# Fitting a nanobody to the surface of HypC

The surface in question belongs to HypC, a bacterial protein that helps hydrogenases mature. The nanobody covers a patch of strands and loops, where aromatic and aliphatic side chains lie beside lysines, a histidine and exposed backbone.

The target sequence is: MCLGIPVPVTKILEGGFAEVKIGDTEKKINIAMVPDARVGDYLVLHAGFAITIISAEEAEKTYQMLEEIENGKEIKSIFG

The starting nanobody is: QVQLVETGGGLVQAGGSLRLSCAASGSTFSDYDMGWFRQAPGKEREFVATIFSSDGPTYYADSVKGRFTISRDNGKNMVYLQMHSLKPEDTAIYYCAAMDAEDPFLDFEDAYWGQGTQVTVSS

Structure prediction before any mutation:
């Protein structure tokens, strides 16, 4: 199963790019497929392209599910 | 590791057509999503089109939809951008990019980029 853990948008850039936070770093990814993305949204990525926007509320449910299954803390802190 | 060389740029009249080519070496297309980006003077580089590595879909910036077509020839390790109905605002340096399809969190600062080819559209 592919990893679909969402990551938060921290900054909208020109040219169809955005910054997202992955662990302790920010990465420049492309949002041309989801141009309505805004800071505070969460994105599901494929090869540096955002393919889906989900709300912070939905992202929190995903992180809570991961935490409940095991010690999902490790996964959540990586993407946090 | 991946070297990209763009060709096909030039001067063209508004309403005209051009076909850009990108030759990739040192890699296998099956491992990379390919894209075209452009940068006009004084502007940030912007997304134009992408074609995903396998039989994956194509996507276009709204400003070029219906006018530009990206395609790839995996047998020749080539990517093409067919441009029709060109406008003066399409004037830019066009860059080919290779993005590792196996890296879901690819940072575009770490993508492979060509040197670019100039497209100038006169009115």
């Amino acid at each position: 199963m592919c990893l679909g853990i969402p990551v938060p948008v921290t900054k909208i850039l020109e040219g169809g790019f955005a910054e997202v936070k992955i662990g302790d770093t920010e990465k420049k990814i492309n949002i041309a497929m989801v141009p309505d993305a805004r800071v505070g949204d969460y994105l599901v990525l494929h090869a540096g392209f955002a393919i889906t926007i989900i709300s912070a509320e939905e992202a929190e449910k995903t992180y809570q599910m991961l935490e409940e299954i095991e010690n999902g803390k490790e996964i959540k802190s990586i993407f946090g | 590791q991946v070297q990209l060389v763009e060709t096909g740029g030039g001067l063209v009249q508004a309403g005209g057509s051009l076909r850009l080519s990108c030759a990739a070496s040192g890699s296998t297309f099956s491992d990379y999503d390919m894209g075209w980006f452009r940068q006009a003077p004084g502007k940030e580089r912007e997304f134009v089109a992408t074609i995903f590595s396998s039989d994956g879909p194509t996507y276009y910036a709204d400003s070029v939809k219906g006018r530009f077509t990206i395609s790839r020839d995996n047998g020749k390790n080539m990517v093409y951008l067919q441009m029709h109905s060109l406008k003066p605002e399409d004037t830019a340096i066009y860059y080919c990019a290779a993005m590792d399809a196996e890296d879901p969190f690819l940072d575009f600062e770490d993508a492979y980029w060509g040197q670019g080819t100039q497209v100038t559209v006169s009115s």

Positions are counted sequentially along each chain, with no antibody numbering scheme. Nothing here is measured in a lab: the structures are predictions, and each effect is judged from the computed interface. Every design is made from the best design so far and compared with it.

## CDR3 and its CDR2 neighbors

What happens with M to A at position 99, near the base of the nanobody's CDR3? The swap is predicted to be strongly deleterious. M99 rests against the target's F49, and with alanine there, no reliable complex emerges. Losing that hydrophobic contact is a plausible cause. The starting design stays.

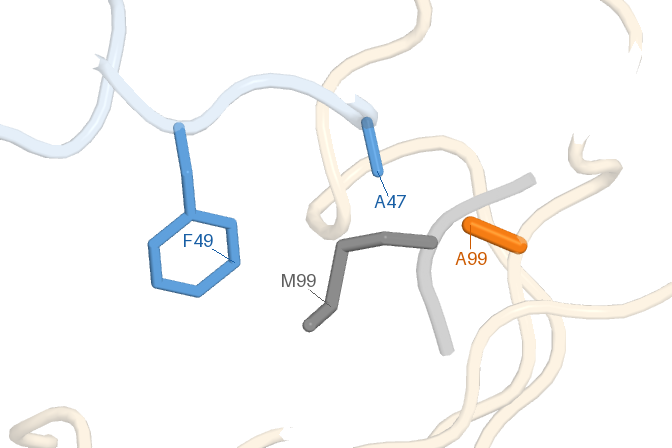
M to A at position 99 beside the target's A47 and F49, with the old side chain gray, the new one orange and target residues blue. Throughout, dashed lines are the polar contacts of just the one model drawn; some don't hold up in repeat predictions, and the text doesn't count them.

How about F to E at position 52 in CDR2, together with E to Y at position 109 in CDR3? The prediction is strongly deleterious, and the nanobody's placement becomes uncertain. F52 lies against the target's M33, H46 and F49, while E109 forms a salt bridge with the target's K28. The pair puts a charge into a largely nonpolar spot and removes one that has a partner. Either could matter, and neither swap is kept.

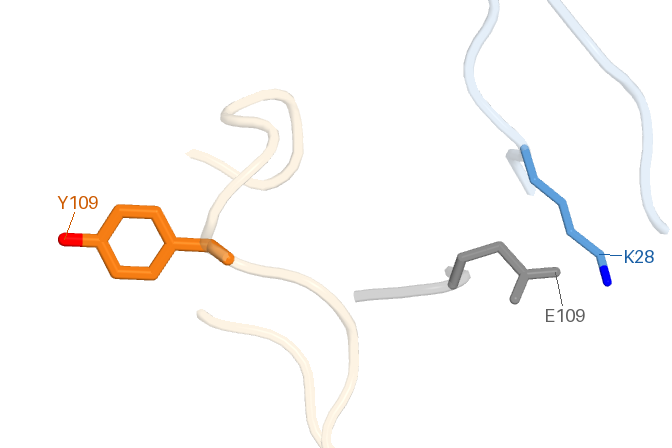
E to Y at position 109 beside the target's K28, with the variant laid onto the earlier design's pose.

What does E to S at position 102 in CDR3 do? It is predicted to be neutral. Neither side chain makes lasting contact with HypC, which probably explains the indifference. E102 stays.

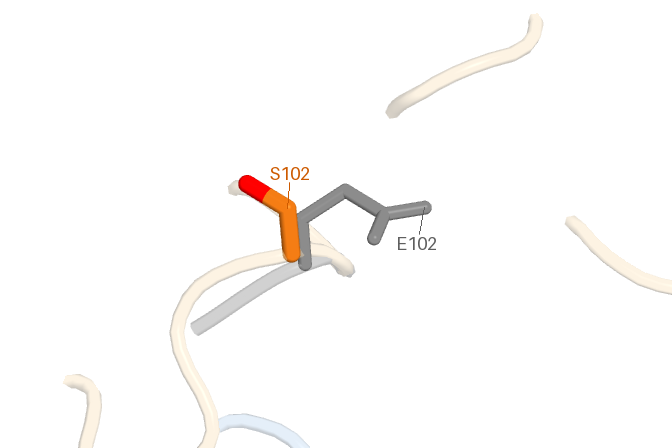
E to S at position 102, with no target residue close enough to be drawn.

And A to I at position 101 with F to I at position 108, both in CDR3? Together they are predicted to be beneficial. Position 101 only grazes the target's H46 and A47, before and after. F108 touches the target's F17, I29, N30, G48 and F49, whereas I108 sits against F17 and K28, keeping the backbone hydrogen bond with K28.

Nearby, the backbone of the nanobody's F105 gains a hydrogen bond to the target's K27, though its ring leaves the target's F79 and the nanobody's P104 loses its backbone bond with the target's G48. The loop may be settling differently, but the contacts do not show which isoleucine helps. This becomes the best design so far.

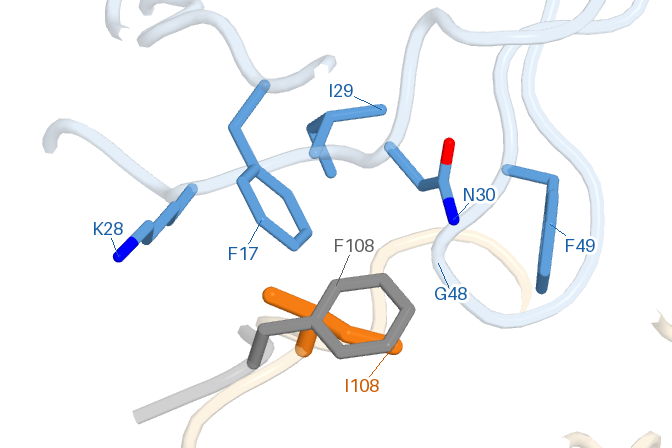
F to I at position 108 among the target's F17, K28, I29, N30, G48 and F49.

What follows from T to I at position 50 in CDR2 and D to S at position 103 in CDR3? This design is predicted to be deleterious. Both residues at 50 touch the target's F49, and both at 103 only brush the target's A47 and G48. The nanobody's F37 now reaches F49 too, but its F105 loses the bond to the target's K27, perhaps reflecting a shift in the loop. Both swaps are dropped.

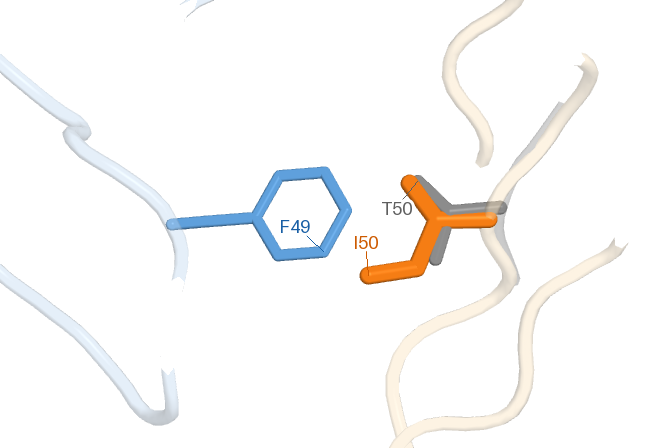
T to I at position 50 beside the target's F49.

What about F to W at position 105 in CDR3? The predicted effect is neutral. Tryptophan keeps the contact with the target's I22 and the backbone bond to K27, and also reaches V7 and L45. There seems to be room for a larger ring, but extra nonpolar contact brings no evident gain. F105 remains.

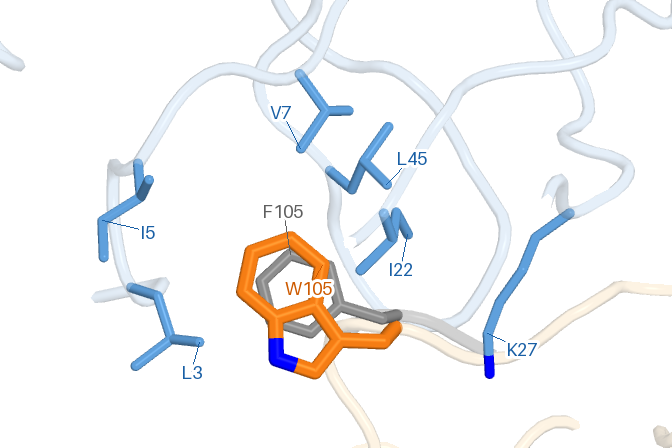
F to W at position 105 among the target's L3, I5, V7, I22, K27 and L45.

How does the nanobody take Y to I at position 59 in CDR2, plus E to M at position 109? The pair comes out neutral in the prediction. I59 touches the target's M33 as tyrosine does, and M109 lies along the target's K28 without the salt bridge. That charge pair therefore looks dispensable, at least in this combination. Neither swap is adopted.

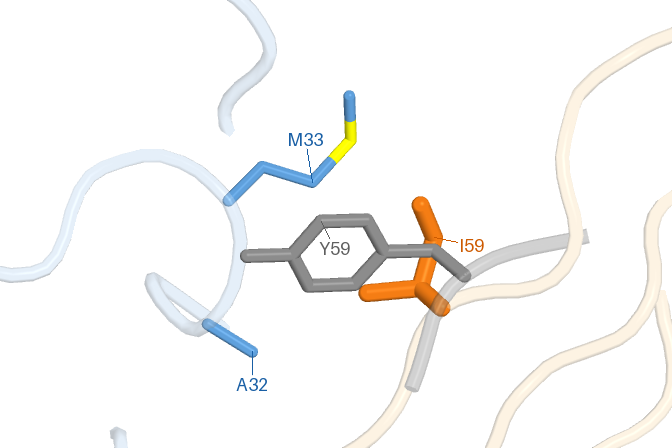
Y to I at position 59 beside the target's A32 and M33.

## Around the target's H46, A47 and G48

What comes of D to I at position 33 in CDR1, with M to Y at position 99? The design is predicted to be strongly deleterious. The nanobody's D33 hydrogen-bonds to the target's H46, which isoleucine's side chain cannot do. Y99 still meets the target's F49, but the nanobody's F47 loses F49, its F52 loses H46, and its F105 loses the bond to K27. The missing polar partner or the bulkier ring could be unsettling the interface, and both swaps are discarded.

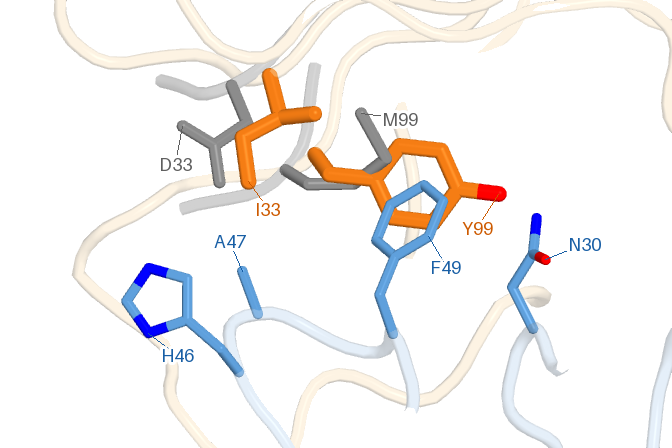
M to Y at position 99 and D to I at position 33, with the target's N30, H46, A47 and F49.

Next, what does L to Y at position 106 in CDR3 do? It is predicted to be strongly deleterious. Tyrosine keeps leucine's contact with the target's A47 and adds a backbone hydrogen bond with G48, while the neighboring F105 loses its bond to the target's K27. The ring may displace the loop, though these changes hardly explain so large an effect. L106 stays.

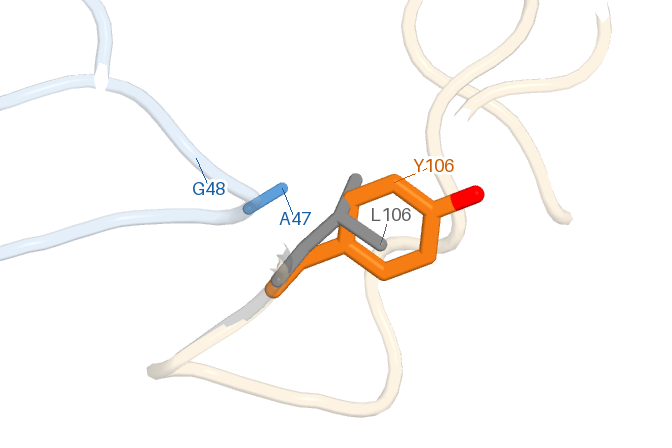
L to Y at position 106 beside the target's A47 and G48.

## CDR3 along the target's strands

What if the swap is I to D at position 108? The predicted effect is strongly deleterious, with no dependable pose. I108 nestles against the target's F17 and K28. Although a lysine is nearby, aspartate is probably a poor substitute for a hydrocarbon side chain against that phenylalanine ring. I108 is retained.

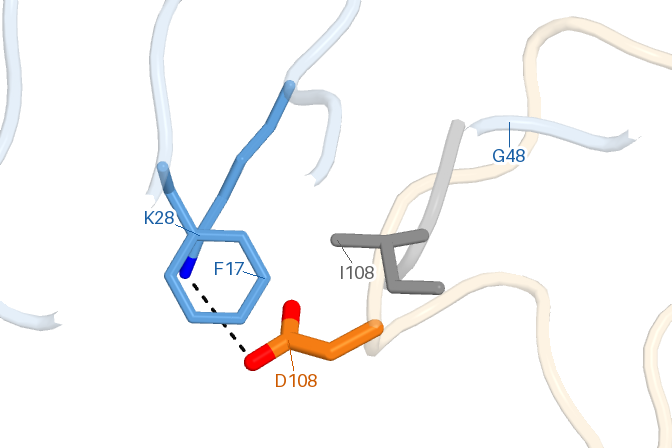
I to D at position 108 near the target's F17, K28 and G48.

And F to Y at position 105? This swap is predicted to be beneficial. Tyrosine keeps the contact with the target's I22 and the bond to K27, adds contacts with G4 and L45, and hydrogen-bonds to the backbone of I5. The nanobody's I101 also settles against the target's H46, and its P104 regains the backbone bond with G48. Since tryptophan's added bulk is neutral, the hydroxyl finding a backbone partner is the likely advantage. Y105 joins the best design so far.

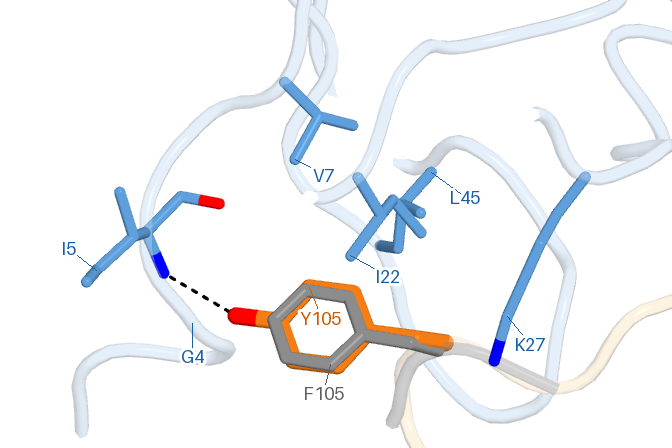
F to Y at position 105 among the target's G4, I5, V7, I22, K27 and L45.

## Around the target's F49 and N-terminus

How do T to E at position 50 and L to D at position 106 fare together? They are predicted to be strongly deleterious, leaving no trustworthy placement. T50 faces the target's F49 and L106 its A47, so both swaps put acids against nonpolar groups. The cost of shielding those charges from water is a reasonable explanation, though their shares cannot be separated. Neither is carried forward.

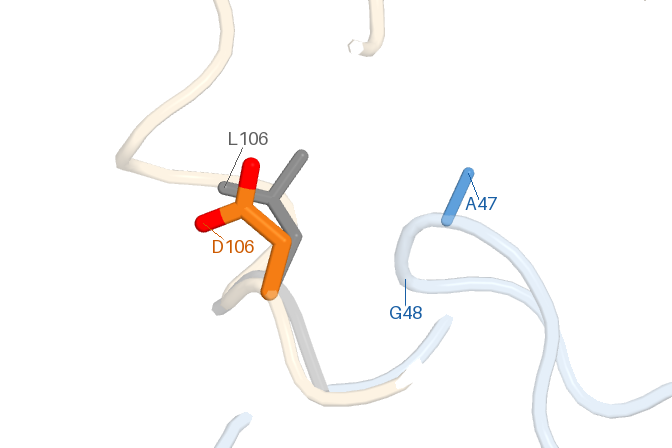
L to D at position 106 beside the target's A47 and G48.

What about T to H at position 50 with S to I at position 54, both in CDR2? The combination is predicted to be beneficial. H50 keeps the contact with the target's F49, while position 54 has no lasting contact either way. The nanobody's F52 now reaches the target's I51, and its M99 comes away from F49. Histidine's flat ring may suit the phenylalanine, but an indirect effect of I54 is also possible. Both enter the best design so far.

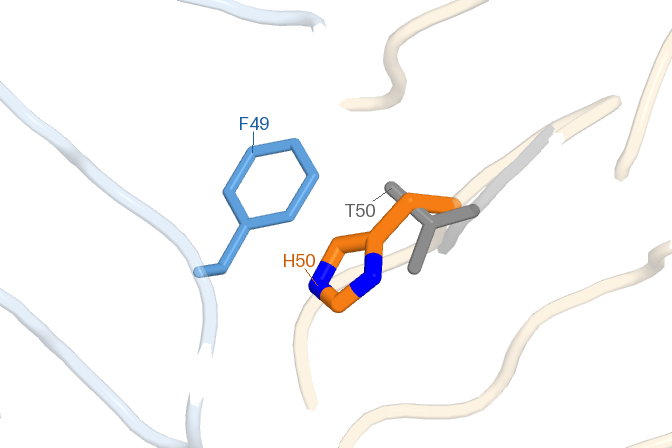
T to H at position 50 beside the target's F49.

What happens with D to L at position 33 and P to L at position 104? The prediction is strongly deleterious, and no convincing complex forms. The nanobody's D33 bonds to the target's H46, while its P104 lies against the target's L3 and G4 and shares a backbone bond with G48. Leucine offers neither aspartate's polar group nor proline's restraint on the loop, and either loss could be responsible. Both original residues stay.

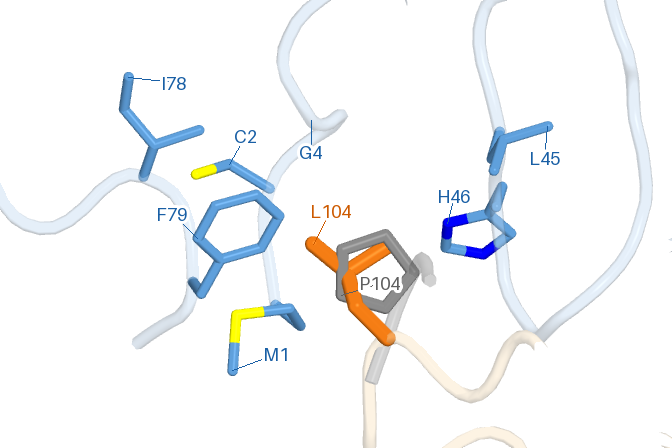
P to L at position 104 near the target's M1, C2, G4, L45, H46, I78 and F79.

## Across the three CDRs

What does E to D at position 109 change? It is predicted to be neutral. The shorter acid keeps the salt bridge with the target's K28 but no longer lies along its side chain. As with methionine earlier, the position appears tolerant. E109 stays.

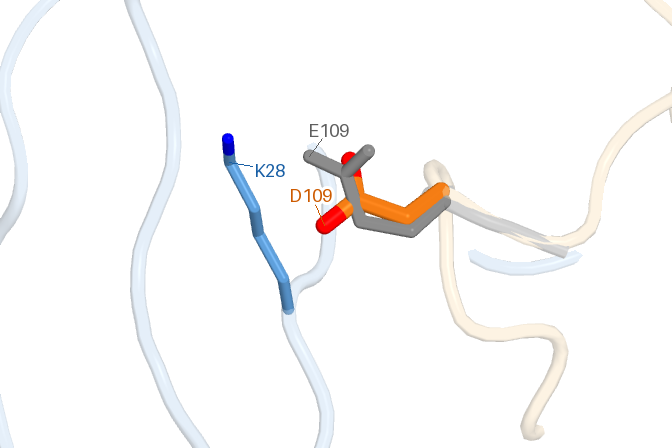
E to D at position 109 beside the target's K28.

How about D to S at position 33 with Y to W at position 59? This pair is predicted to be strongly deleterious. S33 lacks the hydrogen bond to the target's H46. W59 keeps the target's A32 and M33 and bonds to the backbone of A32, but leaves F49. The nanobody's I101 and L106 also lose the target's H46 and A47, respectively. Every design lacking D33 fares badly, which points toward its hydrogen bond, although each carries a second swap. This pair is dropped.

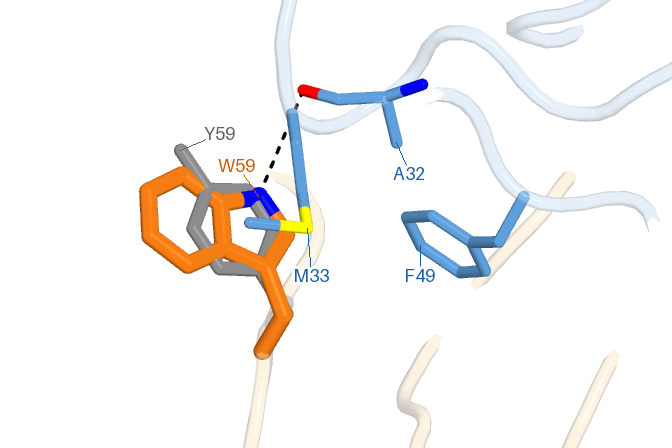
Y to W at position 59 beside the target's A32, M33 and F49.

What do M to A at position 99 and E to S at position 102 do in the current setting? They are predicted to be deleterious. Before and after, position 99 only skims the target's A47, and position 102 its C2. Yet the nanobody's F52 loses contact with the target's F49, and its E109 stops lying along K28. Given the earlier single swaps, alanine is the likelier cause, perhaps because methionine supports neighboring side chains. Neither swap is kept.

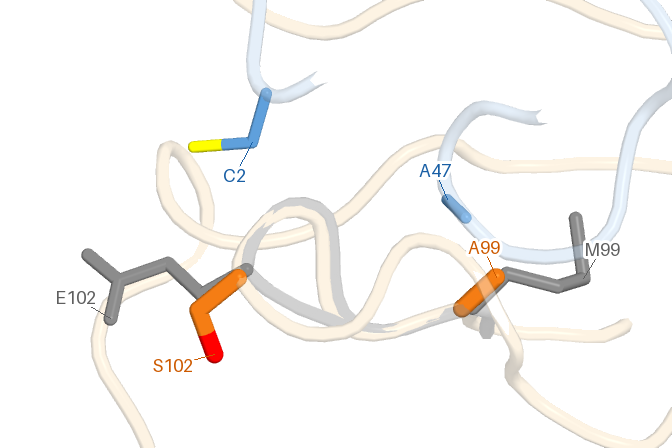
M to A at position 99 and E to S at position 102, with the target's C2 and A47.

And I to A at position 101 with F replacing I at position 108, restoring both starting residues? The reversal is predicted to be strongly deleterious. A101 only grazes the target's H46, while F108 touches the target's F17 and K28 just as isoleucine does. In the framework, the nanobody's E46 loses the target's G15, and its F47 loses both the contact with N30 and the backbone bond with G15. The isoleucine pair may help seat the whole nanobody, and it stays.

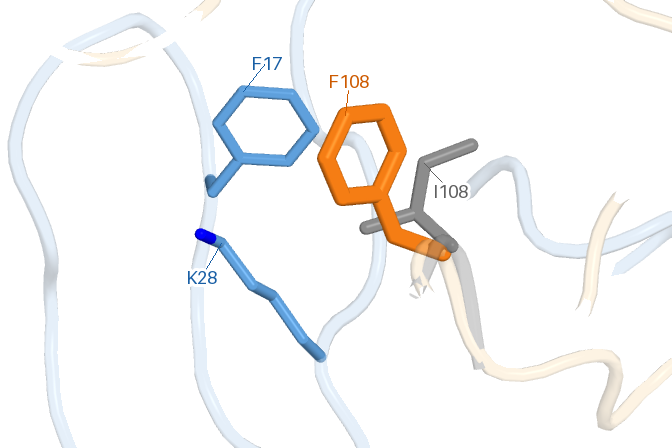
I to F at position 108 beside the target's F17 and K28.

## The whole interface

The best design overall carries H50, I54, I101, Y105 and I108. Its modelled interface is confident, and it is predicted to be a large improvement on the start.

Its sequence is: QVQLVETGGGLVQAGGSLRLSCAASGSTFSDYDMGWFRQAPGKEREFVAHIFSIDGPTYYADSVKGRFTISRDNGKNMVYLQMHSLKPEDTAIYYCAAMDIEDPYLDIEDAYWGQGTQVTVSS

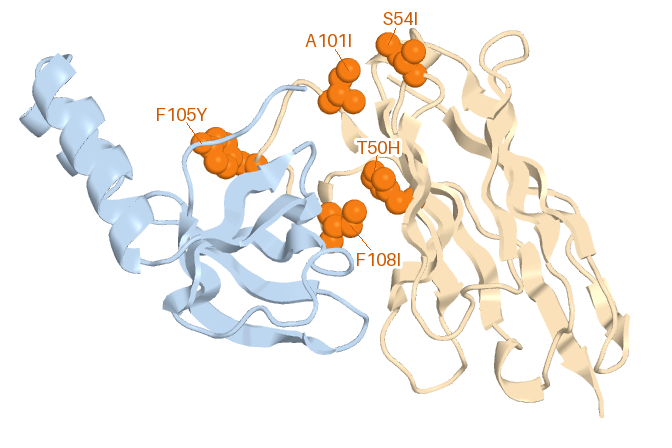
The final complex, with the target pale blue, the nanobody pale orange and side chains that differ from the start as orange spheres.

The predictions favor a CDR3 that combines backbone hydrogen bonds with well-fitted hydrophobic side chains. Nanobody positions 107 and 108 bond to the backbone of the target's K28, and P104 to that of G48. Position 105 does best with tyrosine, whose ring meets the target's I22 and whose hydroxyl can reach the backbone of I5. Leucine suits position 106 against the target's A47, and isoleucines at 101 and 108 are favored as a pair, facing the target's H46 and F17.

Around the target's F49 and M33, the favored designs place the rings of the nanobody's F47, H50, F52 and Y59, with H50 supported only in company with I54. They also keep the nanobody's D33 as a partner for the target's H46, and methionine at position 99. Positions 102 and 109 look more forgiving.

The predictions argue against alanine at 99, tyrosine at 106 and aspartate at 108. Less directly, since those swaps come in pairs, they discourage acids at 50, 52 and 106 and the loss of D33 or P104. On this surface, additional contacts alone do not reliably improve predicted binding.